The target is a bacterial DUF488 domain-containing protein: MTKPPFPASHLRVKRAYEPAASDDGTRLLVDRLWPRGLSRDKADVSDWLKDIAPSTALRQWFGHDPDRWAEFQHRYEIELQQHPSELERIRALAKKQTVTLVYGAHDELHNNAVALRNFLLRGKAGRSAIQKD

The starting antibody Fv, with heavy (HC) and light (LC) chains each numbered sequentially: VH: QVQLQQSGPRLVRPSQTLSLTCAISGDSVSSRYRIWSWIRQSPSRGLEWLGRTNWSSRWRDDYAVSVKSRITVNPDTSRNQFTLQLNSVTPEDTALYYCARDGKDNGGDVIPFAYWGQGTLVTVSS VL: QSALTQPASVSGSPGQSITISCTGTSSDDWDGDRVSWYQQHPDKAPKVLLYEVSFRPSGVSSRFSGSKSGNTASLTISGLQAEDQADYHCSSTLSNNEDVFGGGTKLTVL

This is the structural model for those sequences.
Amino acid sequence: MTKPPFPASHLRVKRAYEPAASDDGTRLLVDRLWPRGLSRDKADVSDWLKDIAPSTALRQWFGHDPDRWAEFQHRYEIELQQHPSELERIRALAKKQTVTLVYGAHDELHNNAVALRNFLLRGKAGRSAIQKD
Amino acid sequence: QVQLQQSGPRLVRPSQTLSLTCAISGDSVSSRYRIWSWIRQSPSRGLEWLGRTNWSSRWRDDYAVSVKSRITVNPDTSRNQFTLQLNSVTPEDTALYYCARDGKDNGGDVIPFAYWGQGTLVTVSS
Amino acid sequence: QSALTQPASVSGSPGQSITISCTGTSSDDWDGDRVSWYQQHPDKAPKVLLYEVSFRPSGVSSRFSGSKSGNTASLTISGLQAEDQADYHCSSTLSNNEDVFGGGTKLTVL
């Protein structure tokens, strides 16, 4: 059994085009490209973690196809393992406060921010069981 | 099929306001996540993006710094169109004006300026 | 004073490949991952060929491909055909969220 490394309610997801709210806490944009049509001043983004976003090739392959969702999460988790310091930064913040992962995609159920949240909530034992060369 | 049909005057006198209209069919100007732009083209400046507007929870606009003090892009939901207003024009504003809409790919990313109006040549002179 | 520089003209013979460059003035001022390319025939509006450097919208021939290296994006047209004779424009987004176009390139098919 694995427990989340922080309270699950501390890690949220929200579309970039929805208004920011004070209870969003620290707002982290997790897209590779800045959302088009949204000014930097109005986005109220605390930081832009573009390198943690899925590769362009993976995003285009996925195309938000629900039949590809499980495989997308698997491939994205492999990519995420190359960014351990950024993952730990998010987990450390989420221990102390609300963190909102901000994304641009229209599909609210099957997007990179949801996949990233699912991965971050896993305990270390669960991640070790999946890890292989 | 989305179509953008432009209208407006072809001659405007210096210091007056240039007003152009882009009528939309096959889509709604207030559709969420649609980005509506004005772009102009001249021999000396090439293609030049002027500004855009889009609906999400409210109308949002961005304007090119070079024209920001003189430009307004206005959506009109009742007529399903959007307009360009450019104040205090000079002969340097003579250009072929286009309206455009962004497209969207399978991943939800923007395809910039995927749809264009037919263009309106506007001459600014006395 | 475009932030994006293109050659004024290029030429090629039918069946050849040609490449058109689009160079930013500084990598801090423009987003090299948001490069788009447009084809414009005389008296016609531009038509999008590529976006995000290398992706083709539905209906665009695979003869058009895109790449980037450093501060330069490139459009390559393979199997050059007479109807490819047109003006070609690159575009990108600046750090202040403005869109900009290159100066344009006239392609002549010999």

All structures here are computed, so read each binding effect as a prediction rather than a measurement.

## Step 1: LC 34 and 99

The variant with R to H at LC position 34 and D to I at LC position 99 is predicted to bind far less tightly than the starting template. In CDR-L1, R34 rests against target L33 and hydrogen-bonds to the target's W34 backbone, while D99 in CDR-L3 salt-bridges target R36. The variant cannot be placed reliably, and this step doesn't separate the swaps.

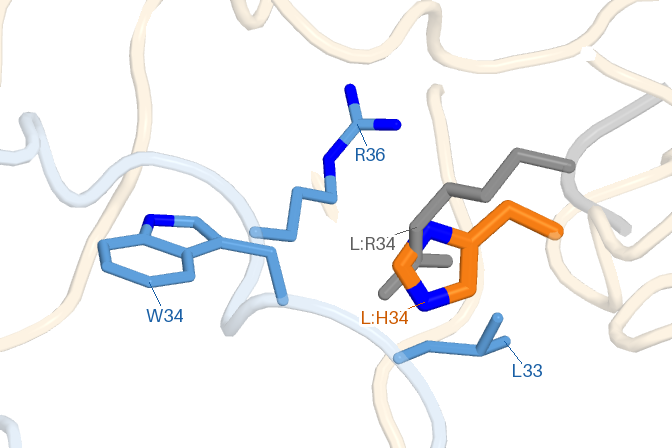
R to H at LC 34 (old side chain gray, new orange), with target L33, W34 and R36 in blue. In every panel, a dashed line is a polar contact in that particular model; the text goes by what most predictions agree on, which may be fewer bonds.

## Step 2: LC 34

R to H at LC position 34 alone appears to impair predicted binding severely. Again no dependable pose emerges. Histidine is shorter and mostly neutral, so it probably cannot reproduce arginine's contacts with target L33 and W34.

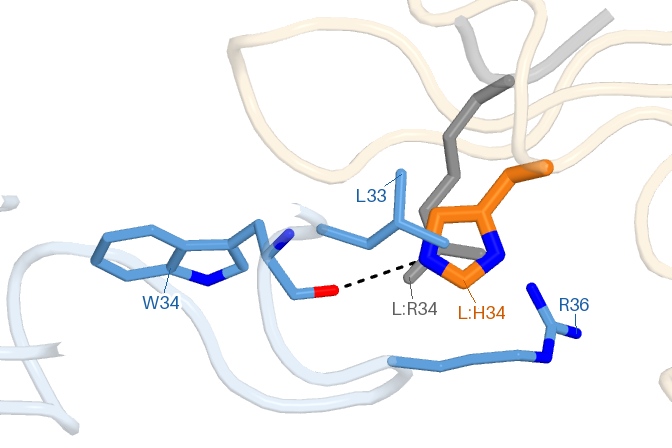
R to H at LC 34, with target L33, W34 and R36.

## Step 3: HC 35 and LC 99

With I to Y at HC position 35 and D to A at LC position 99, predicted binding goes sharply down. Both original residues engage target R36, by packing and by charge respectively. Disturbing that arrangement is a plausible cause, but the new pose is uncertain and neither swap is isolated.

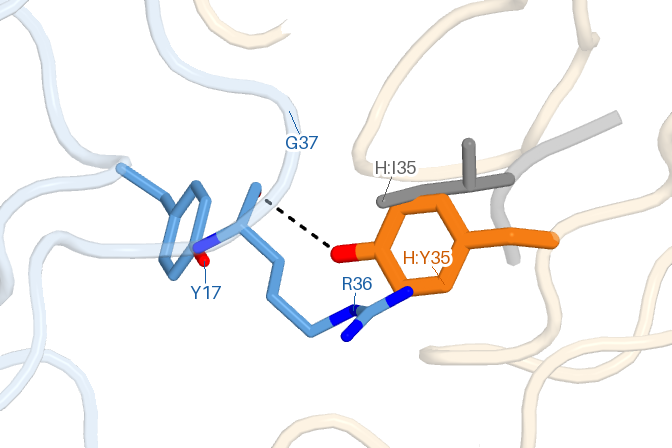
I to Y at HC 35, with target Y17, R36 and G37.

## Step 4: HC 52

Between the template and the variant with R to G at HC position 52, neither is the better predicted binder. Glycine removes a positive charge near target R36, and other CDR-H2 residues gain contacts with target G37, L38 and K42. Those contacts don't explain the tie, and the template stays.

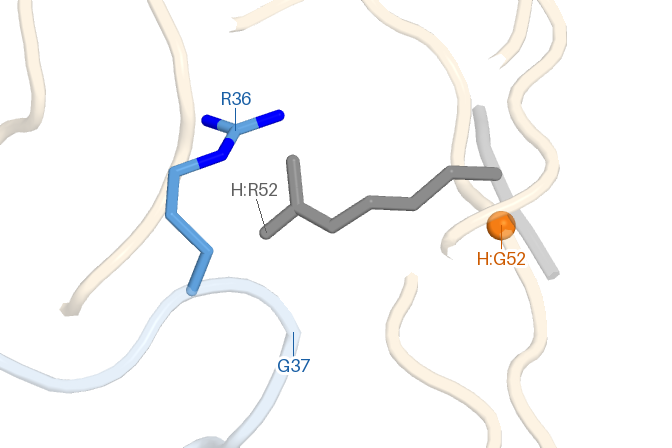
R to G at HC 52, with target R36 and G37.

## Step 5: HC 56

Taken alone, S to L at HC position 56 is expected to bind about as tightly as the template. Leucine packs against target Y17, which serine only grazes, but CDR-H3 loses contacts with target R59, Q60 and H64. The effects may cancel, and serine stays.

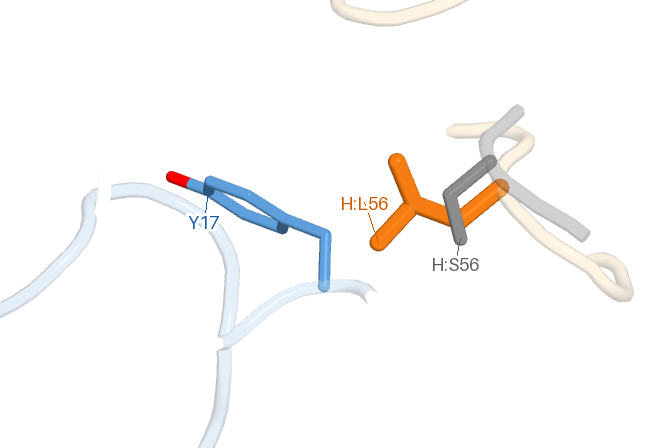
S to L at HC 56, with target Y17.

## Step 6: LC 33

D to Y at LC position 33 appears to weaken modelled binding greatly. This CDR-L1 aspartate only brushes target L33 and K50, and the variant has no trustworthy pose. The ring may be too bulky, or the negative charge may matter.

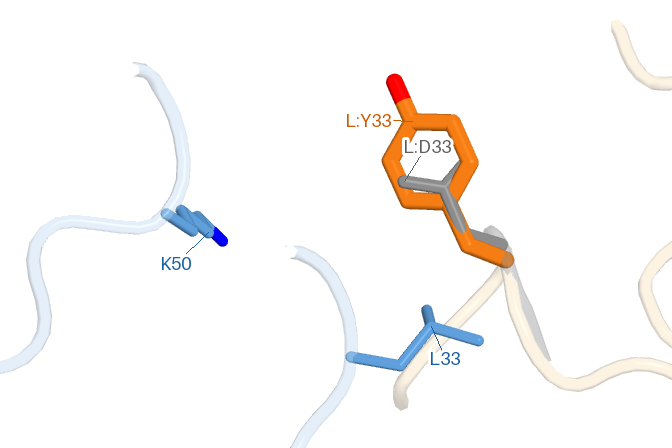
D to Y at LC 33, with target L33 and K50.

## Step 7: HC 33

With Y to D at HC position 33, predicted binding goes up a lot, making this the new template. The CDR-H1 tyrosine lies against target R15 and H106, hydrogen-bonding to R15. Aspartate instead salt-bridges R15 and hydrogen-bonds to H106. Next door, HC R32 gains contacts with target H106 and a salt bridge to target E108. Better charge pairing across both positions likely explains the gain.

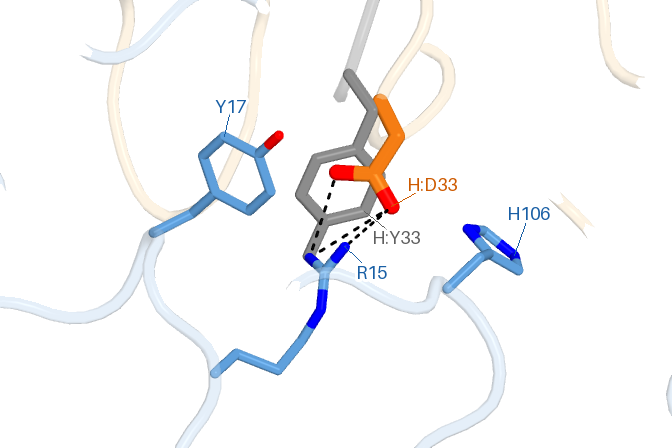
Y to D at HC 33, with target R15, Y17 and H106.

## Step 8: LC 52

Of the template and the variant with E to D at LC position 52, neither is predicted to bind better. The shorter CDR-L2 acid still touches target L33 but loses its salt bridge to target R59, suggesting that bridge is dispensable. The template keeps glutamate.

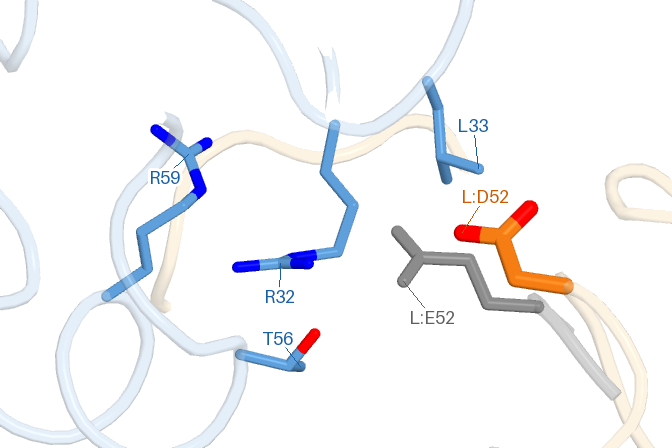
E to D at LC 52, with target R32, L33, T56 and R59.

## Step 9: HC 60

On its own, R to Y at HC position 60 gives tighter predicted binding than the template and is carried forward. Both side chains sit against target Y17, and a hydrogen bond to its backbone persists. Tyrosine adds packing with target L38 and K42, so a neutral ring probably suits this partly hydrophobic, partly basic patch better.

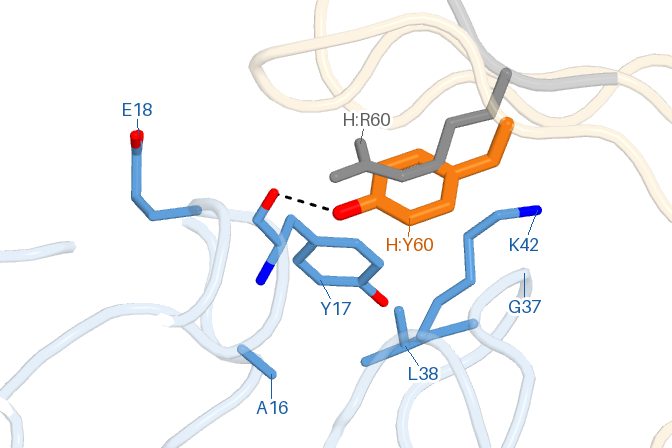
R to Y at HC 60, with target Y17, L38 and K42.

## Step 10: LC 93

T to W at LC position 93 appears to damage computed binding badly. In CDR-L3, threonine just skims target R36, whereas tryptophan presses against target W34 and R36. Meanwhile HC P112 loses its packing with R36, and HC R58 with target P19. The large ring may be displacing an existing fit.

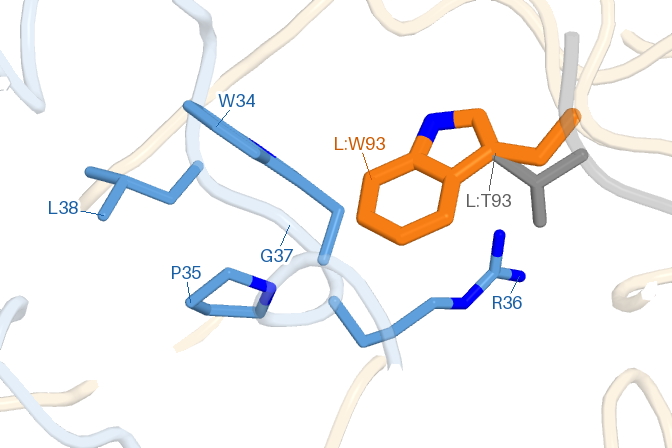
T to W at LC 93, with target W34, P35 and R36.

## Step 11: HC 32

With R to Y at HC position 32, predicted binding falls steeply. Tyrosine contacts target R15 and H106 and removes a like charge near R15. However, the salt bridge to target E108 disappears, as do hydrogen bonds to H106 from this position and HC D33. Those losses seem to outweigh the gains.

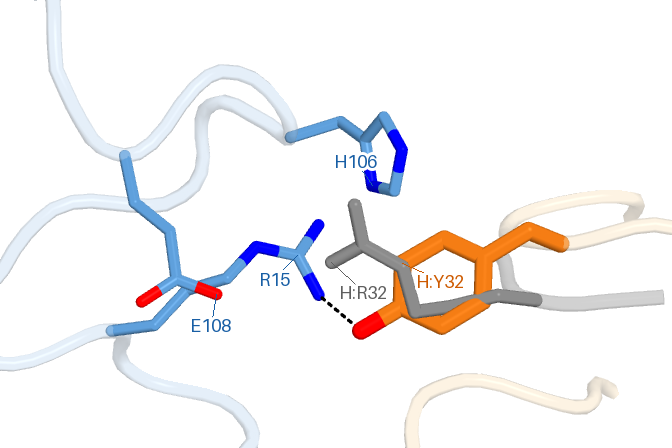
R to Y at HC 32, with target R15, H106 and E108.

## Step 12: HC 54 and 108

Between the template and the variant with N to F at HC position 54 and G to F at HC position 108, the better predicted binder is the variant, which becomes the template. HC F54 keeps asparagine's contact with target G37 and adds target Y17. In CDR-H3, F108 lies against target R59 and Q60, where glycine has no lasting contact. Extra buried surface probably helps, though neither swap can take individual credit.

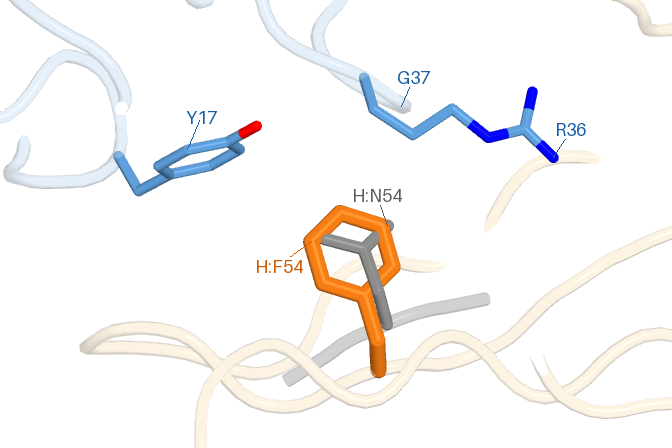
N to F at HC 54, with target Y17, R36 and G37.

## Step 13: HC 32

Taken alone, R to D at HC position 32 is expected to bind less tightly than the template. Aspartate still touches target H106 but loses the hydrogen bond to its backbone and the bridge to target E108. Removing the like charge near target R15 apparently doesn't compensate.

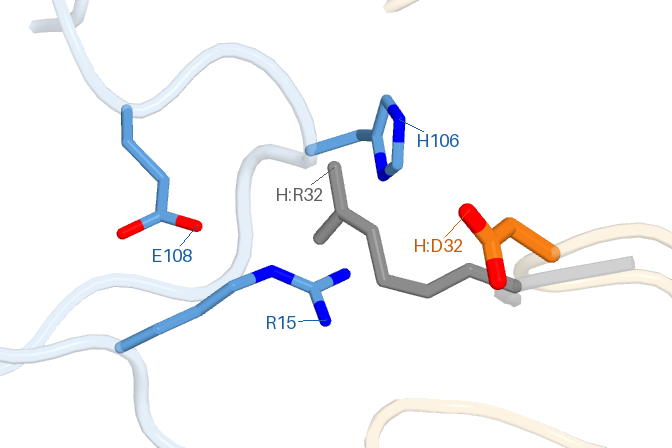
R to D at HC 32, with target R15, H106 and E108.

## Step 14: HC 106 and 107

N to H at HC position 106 plus G to Y at HC position 107 appears to leave predicted binding about unchanged. Both CDR-H3 positions lose touch with target G63, while tyrosine picks up target Q60. It looks like an even trade, and neither swap is kept.

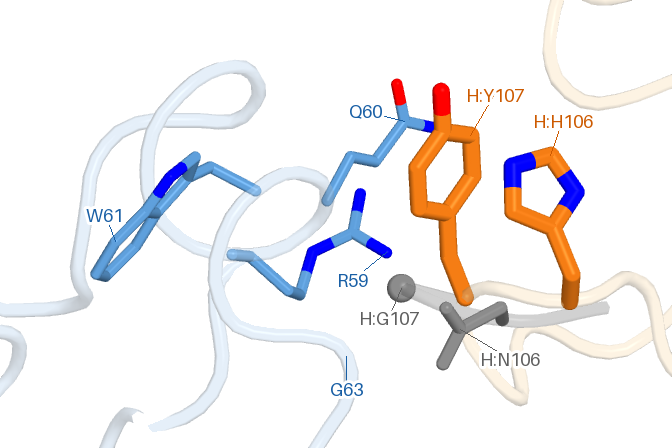
N to H at HC 106 and G to Y at HC 107, with target R59, Q60, W61 and G63.

## Step 15: LC 31

With D to S at LC position 31, modelled binding roughly stays put, so the template stands. Aspartate has no consistent target contact, and serine merely grazes target K50. LC D33 loses a salt bridge to K50 while LC R34 gains packing with target R36, possibly offsetting it.

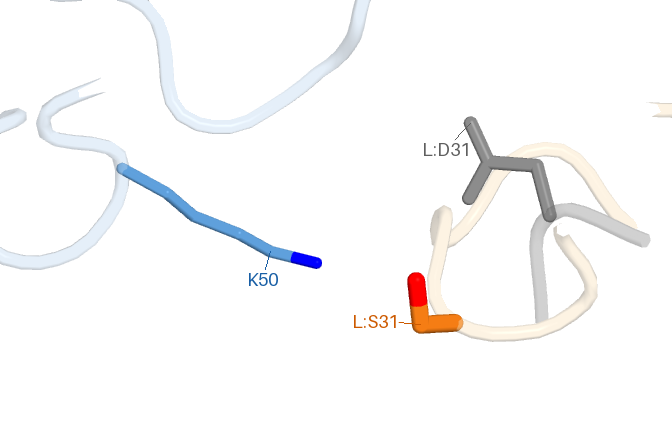
D to S at LC 31, with target K50 and the old binder overlaid on the new pose.

## Step 16: HC 32

Of the template and the variant with R to F at HC position 32, the better predicted binder is the template. Phenylalanine rests against target R15 and H106 but cannot bridge to target E108, and both it and HC D33 lack the earlier hydrogen bonds to H106. As with tyrosine and aspartate, losing arginine's polar contacts is the likely cost.

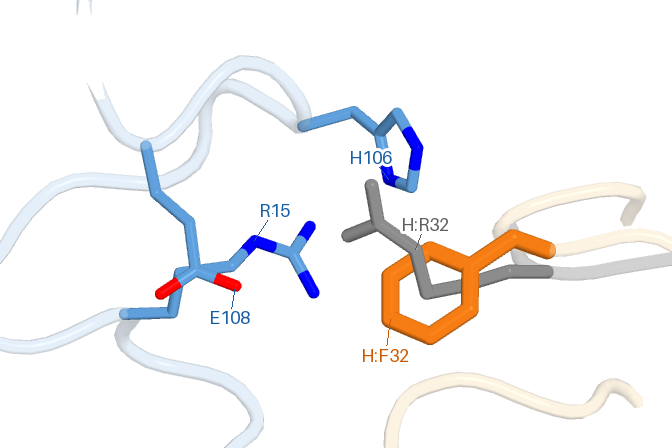
R to F at HC 32, with target R15, H106 and E108.

## Step 17: HC 54 and LC 34

The variant with F to R at HC position 54 and R to N at LC position 34 is predicted to bind far less tightly than the template. HC R54 still meets target Y17 and hydrogen-bonds to the target's G37 backbone, but LC N34 lets go of target L33 and W34. HC Y60 also loses its packing with Y17. Step 2 makes the LC swap a suspect, without clearing the HC one.

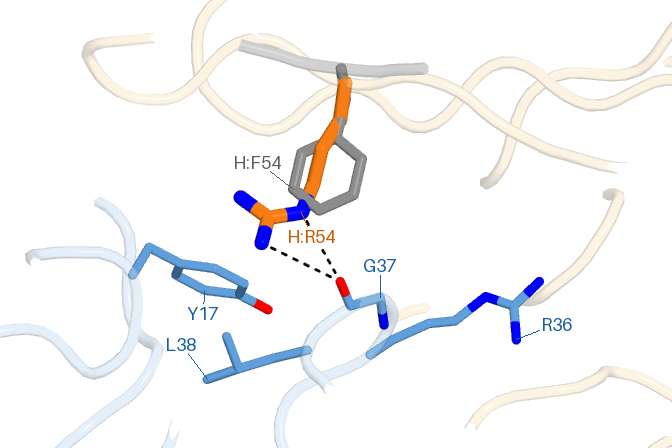
F to R at HC 54, with target Y17, R36, G37 and L38.

## What the target wants

The best design comes from step 12 and is predicted to bind far better than the start. It carries Y to D at position 33, N to F at 54, R to Y at 60 and G to F at 108, all on HC.

Its sequence: VH: QVQLQQSGPRLVRPSQTLSLTCAISGDSVSSRDRIWSWIRQSPSRGLEWLGRTFWSSRWYDDYAVSVKSRITVNPDTSRNQFTLQLNSVTPEDTALYYCARDGKDNGFDVIPFAYWGQGTLVTVSS VL: QSALTQPASVSGSPGQSITISCTGTSSDDWDGDRVSWYQQHPDKAPKVLLYEVSFRPSGVSSRFSGSKSGNTASLTISGLQAEDQADYHCSSTLSNNEDVFGGGTKLTVL

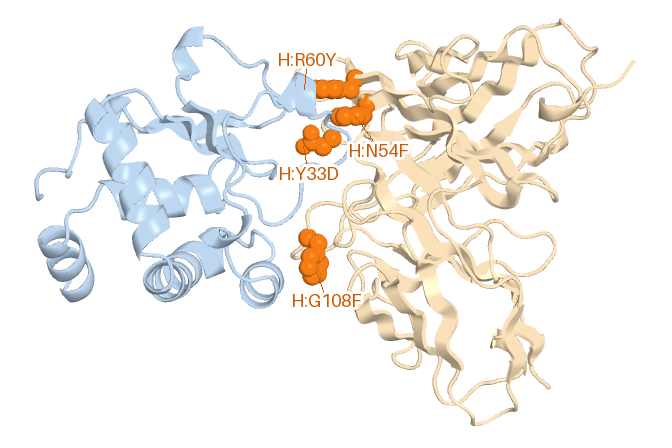
The final complex, target pale blue and binder pale orange, with side chains changed from the start as orange spheres.

The predictions favor paired charges in CDR-H1: aspartate at HC 33 for target R15 and arginine at HC 32 for target E108, both also engaging target H106. They favor aromatics at HC 60, against target Y17, L38 and K42, and at HC 54 and 108, tested only together, against target Y17/G37 and R59/Q60 respectively.

Target R36 stays surrounded by the acids HC D102 and LC D99 and the nonpolar HC I35, V110 and P112, although their individual contributions are untested. Beside it, target L33 and W34 appear to prefer arginine at LC 34.

The predictions argue against replacing HC R32 or LC R34, and against putting large rings at LC 33 or LC 93.